The target was an HTH iclR-type domain-containing protein from Chloroflexota.

Target sequence: MGRKQDDRRLDEILAAILRQSEQKAGSIATQLGLDDKTIQRALVQLEDRGDLLFQDDKGRLSWFGQRK

Starting antibody Fv, numbered sequentially along each chain: VH: EVQLVQSGAEVKKPGSSVKVSCKASGGTFRNYAYSWVRQAPGQGLEWMGVIVPVFDTTNYAQKFQGRVTITADESTSTAYMELSSLRSEDTAVYYCARSRSPPFALKSWGQGTLVTVSS VL: NFMLTQPHSVSESPGKTVTISCTRSSGSIGTAIVQWYQQRPGSAPTTVIYEGSKRPSGVPDRFSGSIDSSSNSASLTISGLKTEDEADYYCQSLDVDTSYQVFGGGTKLTVL

Modelled complex:
């Protein structure tokens, strides 16, 4: 149950990243009703899962696919 | 202003290889995704693959796996697509195109490179 | 893996409205953004709709994009048709599972 719910949250955050270009982590957190600590942990967990996330010098997130 | 300038047209024999270049201007080269899309005469657009220089990753359409190699040279801001074991059905216009990242629109397109494969 | 299916051709008179459909074969159309490209004869494609319904600078507001979940499709709508709109139109979306770009088969728009 915990792993399944964690994956659902990560998938939801990834979907938000994929839906609109150049969003910041804080903007995504607001969209999903998450606090800053939760979104930052989730971004780390997405990278651990193999999602290639790039954050530019303005803090904007992009997804560049999955590590093979 | 973003421009993608491709190398010139080529005539190739079956069984040979072709390498098309795509020089990018505007923005920081490594921060974008560079896709290759081809179009056979009278046909639709066909995605071949993508390179993401910041992660040094490539992803190829299954149809071209084993025949296509996409590379990038950051020092010249140039992406390359090499297609080997050419056949007559590989005759097409080959486009490079740039997106912010793979999920998003290919907002900049090169002028296209005609590759003709004939005996 | 999914396909995006477009009508092969559509035609309509100047000043009228045309809608070009783009139907996704499996999985939800809303899973990823749908883009639309215009290609005039002899030219590279250009973007007319991105990120669902946005228009790049220079694209007239008579071009609009929409999603219909019930038919699992996206649509490009062109109102006030002009002869310069005569072109091929392609929809495109990402297959998130494979990270492949998927193009529709293309639609030839004729303005009679």

All structures and outcomes came from predicting and comparing interfaces by computer, not from measurement.

The first variant, VH R100S, was predicted to be tolerated, and the starting design remained the reference, the best design so far. That design had no reliable placement on the target, so the contacts of Arg100 in CDR-H3 were unknown. The small, neutral serine grazed target Ser62 and Phe64, to no clear benefit.

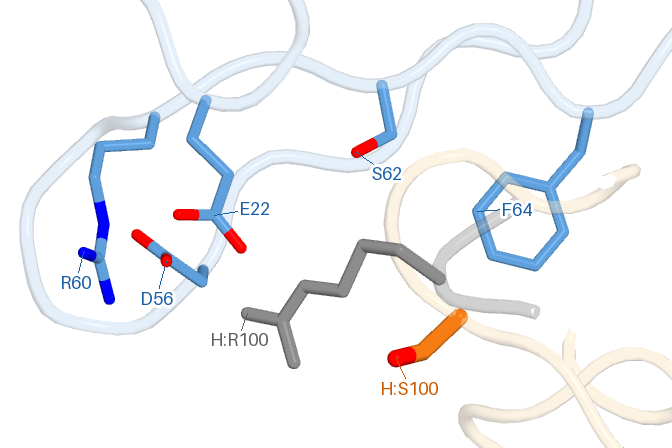
VH R100S, with the old side chain gray, the new one orange, and target residues including Arg60, Ser62 and Phe64 blue. Each close-up shows one of several predicted models, with close polar atoms joined by dashes; some don't hold up in repeat predictions, and the text doesn't count them.

VH V54Y/F55Y/T57V/P103L came out behind in the prediction. It put two bulky, hydroxyl-bearing rings side by side in CDR-H2, removed a hydroxyl nearby and replaced a rigid CDR-H3 proline. The variant could not be placed with confidence, so no contact explained the loss.

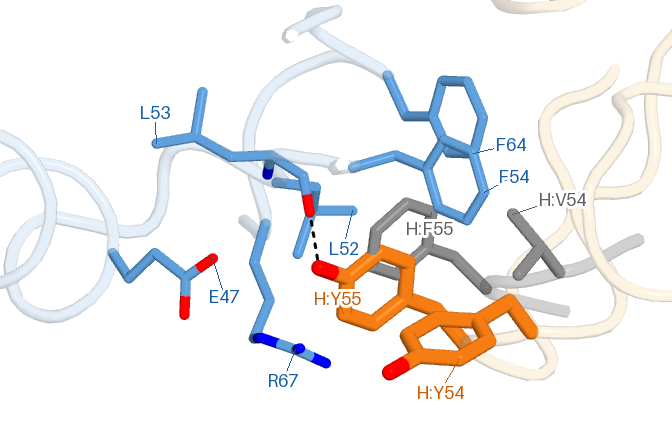
VH V54Y/F55Y, shown with target Leu52, Phe54 and Phe64.

VH R100D came out level with the reference in the prediction and was not kept. The aspartate made only glancing contact with target Phe64. Since positive, neutral and negative side chains had now fared alike, charge at this CDR-H3 position seemed to matter little.

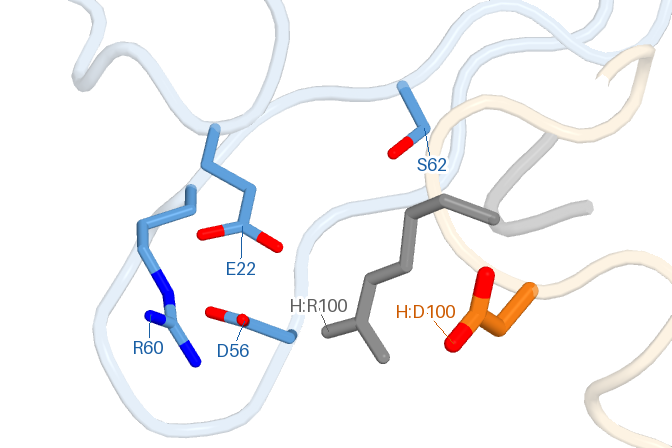
VH R100D, with target Glu22, Asp56, Arg60 and Ser62.

On its own, VH F55A was predicted to be damaging. Neither version had a dependable pose, but cutting this CDR-H2 side chain back to a methyl group was the only change, which suggested that its large hydrophobic ring was useful.

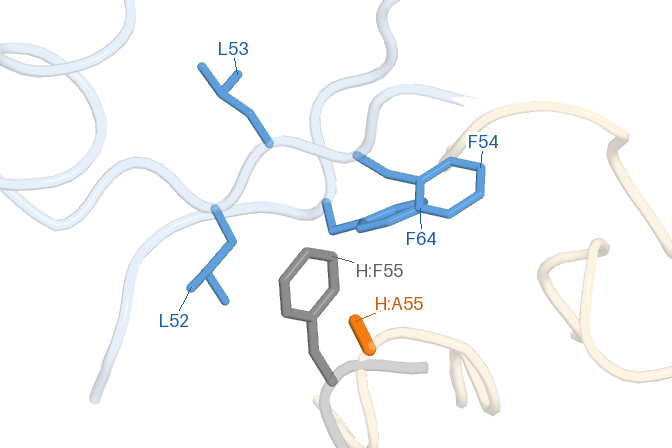
VH F55A, with target Leu52, Leu53, Phe54 and Phe64.

The prediction put VH V52L/N59Q/F104T with VL S99Y behind the reference. Two CDR-H2 side chains grew longer, CDR-H3 lost an aromatic ring and CDR-L3 gained one. The binding geometry stayed uncertain, and no single mutation could be blamed.

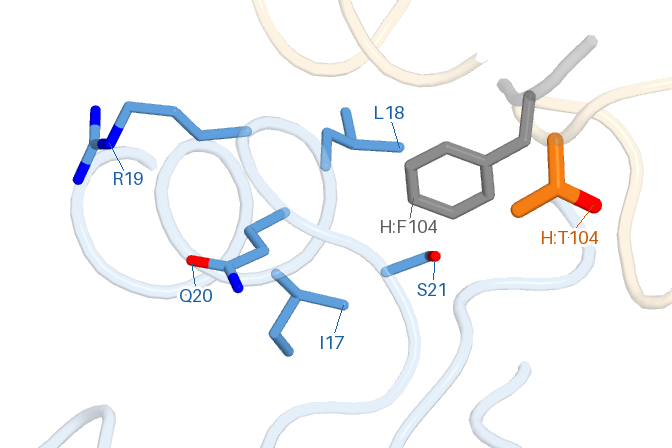
VH F104T, with the target stretch from Ile17 to Ser21.

Combining VH S101W/P102V/F104A with VL I33L was also predicted to be damaging. Aromatic bulk moved from position 104 to 101 in CDR-H3, and the loop lost a proline's backbone restraint, while the CDR-L1 change was conservative. CDR-H3 may have changed shape, but there was no trustworthy pose to confirm it.

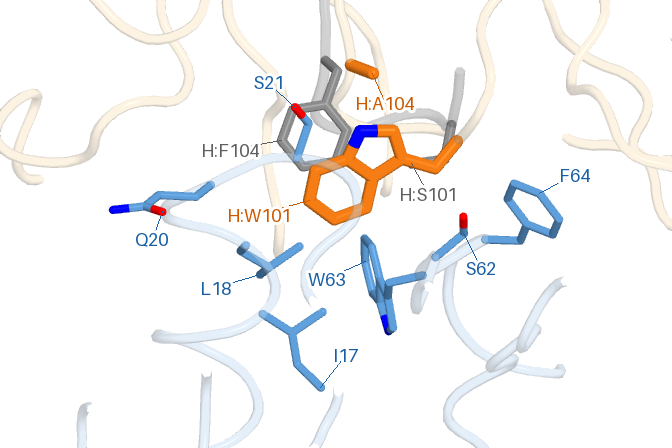
VH S101W/F104A, with target Gln20, Ser21, Trp63 and Phe64.

VH F104M with VL I33W fell behind in the prediction. A flexible thioether replaced the CDR-H3 ring, and a large indole entered CDR-L1. Both sites stayed hydrophobic, so shape may have mattered, although no reliable contacts emerged.

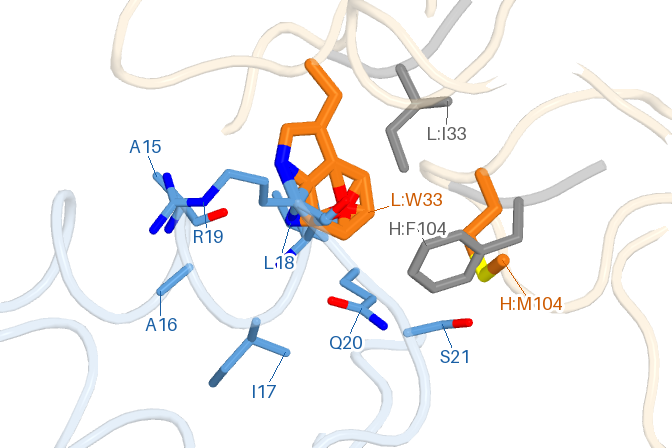
VH F104M and VL I33W, with target residues Ala15 through Ser21.

For VH F55D/F104L, the predicted effect was damaging. Leucine kept position 104 nonpolar, whereas aspartate put a charge in place of the ring at 55. The complex remained poorly defined; the result agreed with F55A, but either mutation could have contributed.

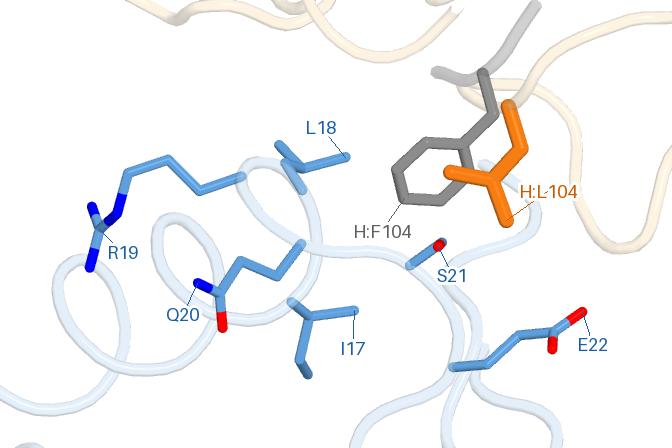
VH F104L, with target Leu18, Gln20 and Ser21.

VH N31Y was predicted to be tolerated and left the reference unchanged. Exchanging a small amide for a large aromatic group in CDR-H1 did not settle the antibody onto the target.

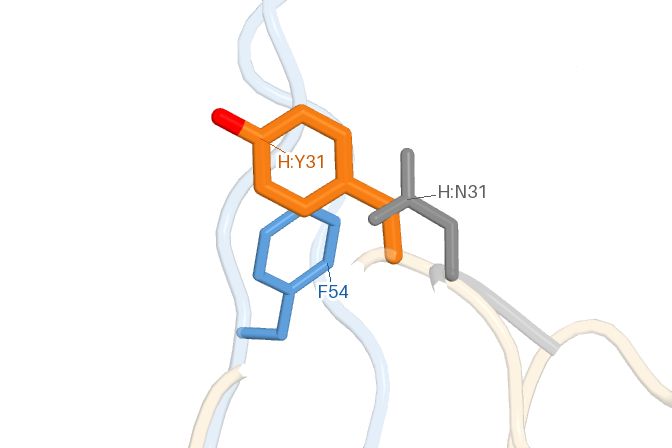
VH N31Y, shown with target Phe54.

Next, VH F55R/N59Q/F104R with VL S99E came out behind in the prediction. Two hydrophobic rings became positively charged arginines, an amide was lengthened, and CDR-L3 gained an acid. Charged groups are costly to bury, but without a credible pose that was only a possible cause.

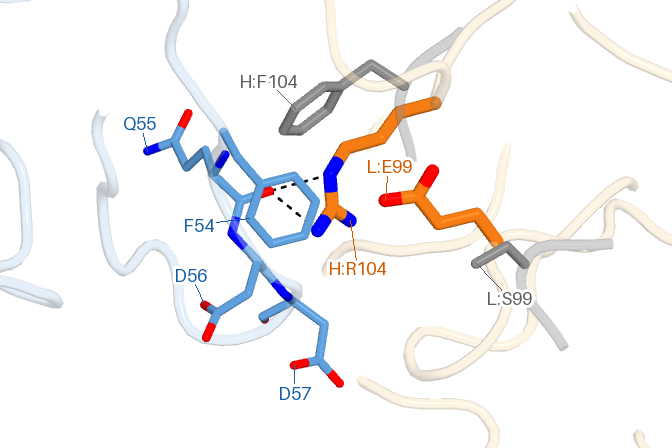
VH F104R and VL S99E, with the old binder laid onto the new pose and target Phe54 through Asp57 drawn.

VH T58W/S101Y/F104Y together with VL I33L was predicted to be damaging. The mutations added aromatic bulk to CDR-H2 and CDR-H3 and shifted a side-chain branch in CDR-L1. Large rings need a matching surface, but the pose was too uncertain to show whether a poor fit caused the loss.

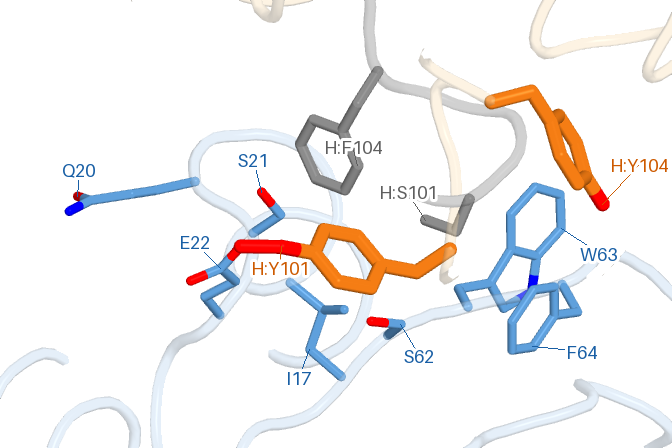
VH S101Y/F104Y, with target Gln20, Ser21, Ser62 and Phe64.

The conservative VH V54I made no appreciable difference in the prediction and was set aside. One extra carbon preserved the branched, hydrophobic character of this CDR-H2 residue, and the antibody's placement remained unresolved.

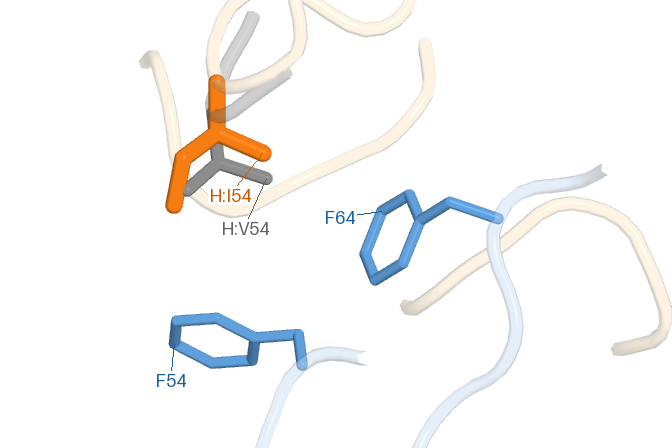
VH V54I, with target Phe54 and Phe64.

VL S99E alone came out ahead in the prediction and became the reference. With serine there had been no reliable pose; now the CDR-L3 glutamate lay against target Trp63 and Gly65 and formed a hydrogen bond to the backbone of target Gln66. Its longer side chain plausibly supplied both a packing surface and a carboxylate able to reach the backbone. The same mutation had appeared earlier alongside VH F55R/N59Q/F104R, which apparently masked its value.

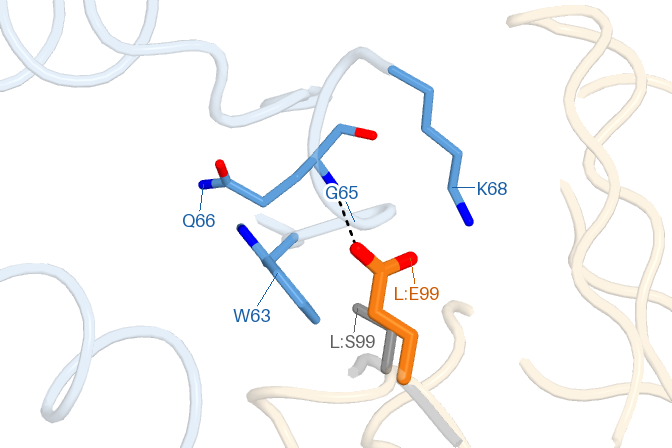
VL S99E, with target Trp63, Gly65, Gln66 and Lys68.

Added to that reference, VH V52A/R100D/P103A/F104E was predicted to be advantageous, and all four mutations were carried forward. VH Ala52 kept the contact that valine had made with target Phe64. VH Arg100 had sat near target Arg60, and Asp100 instead sat near target Glu22, exchanging one like-charge pairing for another.

VH Pro103 had rested against target Leu18 and Trp63, which alanine only brushed. VH Phe104 had packed against target Gln20 and Ser21, whereas glutamate just reached Ser21 and Ser62. A hydrogen bond from VL Lys54 to target Gln20 also disappeared. These thinner contacts did not explain the gain. Smaller side chains may have let the loops settle more easily, but no mutation could be credited individually.

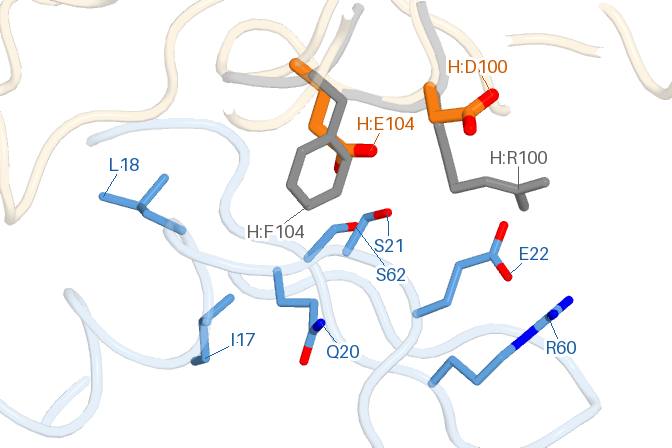
VH R100D/F104E, with target Gln20, Ser21, Glu22, Arg60 and Ser62.

VL E99N came out far behind in the prediction, so glutamate stayed. Glu99 had contacted target Trp63, Gly65 and the Gln66 backbone, but with asparagine the model no longer placed the antibody reliably. Asparagine, like the original serine, can form hydrogen bonds but is shorter and uncharged. Polarity alone therefore seemed insufficient, and reach, negative charge or both probably mattered.

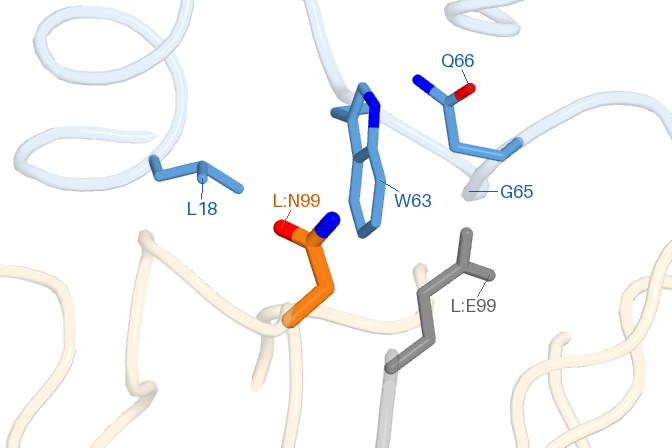
VL E99N, with target Trp63, Gly65 and Gln66.

The prediction placed VL I33P/D97S ahead, making it the new reference. In CDR-L1, Ile33 had leaned on Leu18 and Arg19 of a target helix, and the compact proline kept only the Leu18 contact. Position 97 in CDR-L3 had no persistent target contact as either residue.

Elsewhere, VH Glu104 now packed against target Ser21, VL Lys54 regained its hydrogen bond to target Gln20, and VH Asp100 was no longer close to target Glu22. The benefit thus appeared indirect, perhaps from a small adjustment in how the antibody sat, and either mutation could have caused it.

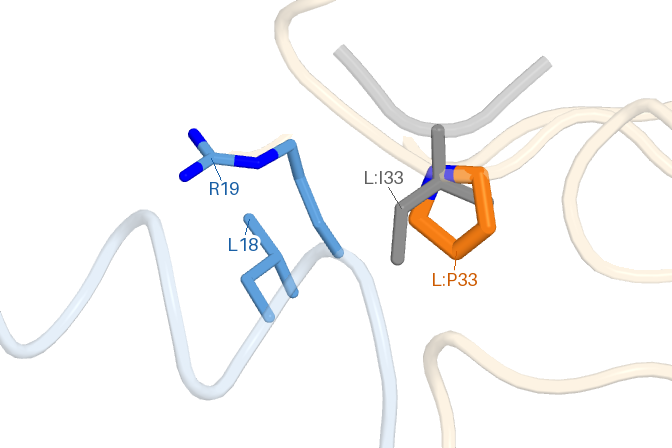
VL I33P, with target Leu18 and Arg19.

VH N31A/F55V was predicted to be severely damaging and was dropped. VH Asn31 had rested on target Phe54, whereas alanine only skimmed Phe64. VH Val55 still met target Leu52, Phe54 and Phe64, as phenylalanine had, and a new backbone hydrogen bond from VL Gly30 to target Arg19 did not compensate. Valine probably covered this hydrophobic strand surface less fully despite having the same neighbors. That reading fitted F55A, although the change at 31 may have shared the blame.

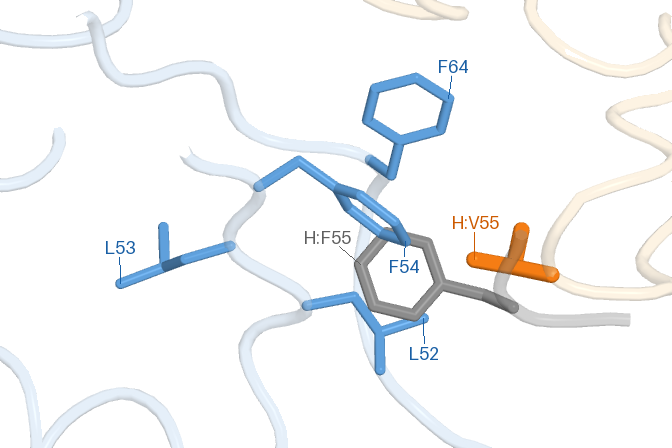
VH F55V, with target Leu52, Phe54 and Phe64.

VH N31M/A52W finished far behind the reference in the prediction. VH Asn31 and Ala52 had contacted target Phe54 and Phe64, respectively, and the variant had no well-defined placement. Tryptophan may have been too large for a site that had accommodated valine and alanine, but its effect could not be separated from that of methionine.

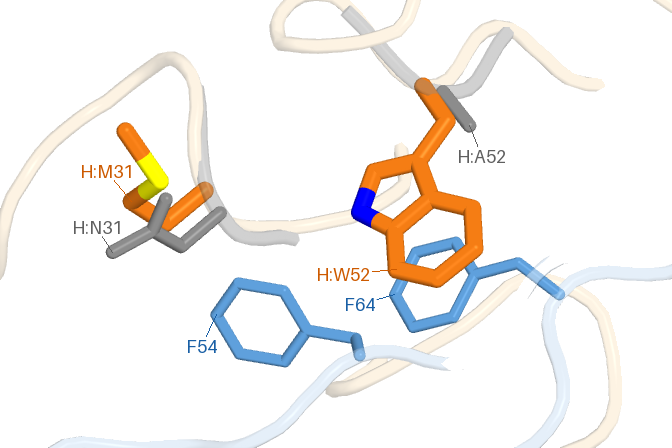
VH N31M/A52W, with the variant laid onto the earlier design's pose and target Phe54 and Phe64 drawn.

The best design overall carried VH V52A/R100D/P103A/F104E and VL I33P/D97S/S99E. It came out far ahead of the start in the prediction, with an interface modelled at moderate confidence.

Its sequence: VH: EVQLVQSGAEVKKPGSSVKVSCKASGGTFRNYAYSWVRQAPGQGLEWMGVIAPVFDTTNYAQKFQGRVTITADESTSTAYMELSSLRSEDTAVYYCARSDSPAEALKSWGQGTLVTVSS VL: NFMLTQPHSVSESPGKTVTISCTRSSGSIGTAPVQWYQQRPGSAPTTVIYEGSKRPSGVPDRFSGSIDSSSNSASLTISGLKTEDEADYYCQSLDVSTEYQVFGGGTKLTVL

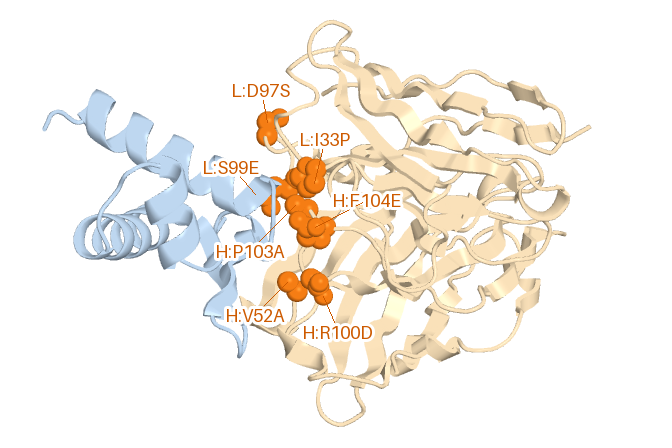
The whole final complex, with the target pale blue, the binder pale orange and side chains that differ from the start as orange spheres.

The predictions favored hydrophobic cover for the target's Leu52, Phe54 and Phe64. VH Phe55 spanned all three, supported by VH Val54, with VH Asn31 on target Phe54 and the compact VH Ala52, Ser101 and Pro102 around target Phe64. They also favored a long, acidic side chain at VL 99, where glutamate lay along target Trp63 and Gly65 and reached the Gln66 backbone, while VL Val96 added nonpolar contact with Trp63.

Around the target's helix and adjoining loop, the preferred design combined compact packing with polar partners. VL Pro33 met target Leu18, VL Lys54 hydrogen-bonded to target Gln20, VL Glu51 contacted Gln20 and bonded to the Ser21 backbone, and VH Glu104 rested against Ser21.

The predictions argued most directly against short, neutral residues at VL 99 and against losing VH Phe55. Every variant that replaced this phenylalanine fell behind, although only alanine was tested alone. More tentatively, since those mutations came in combinations, they disfavored large aromatic residues at VH 52 and 101, where small side chains fitted against target Phe64.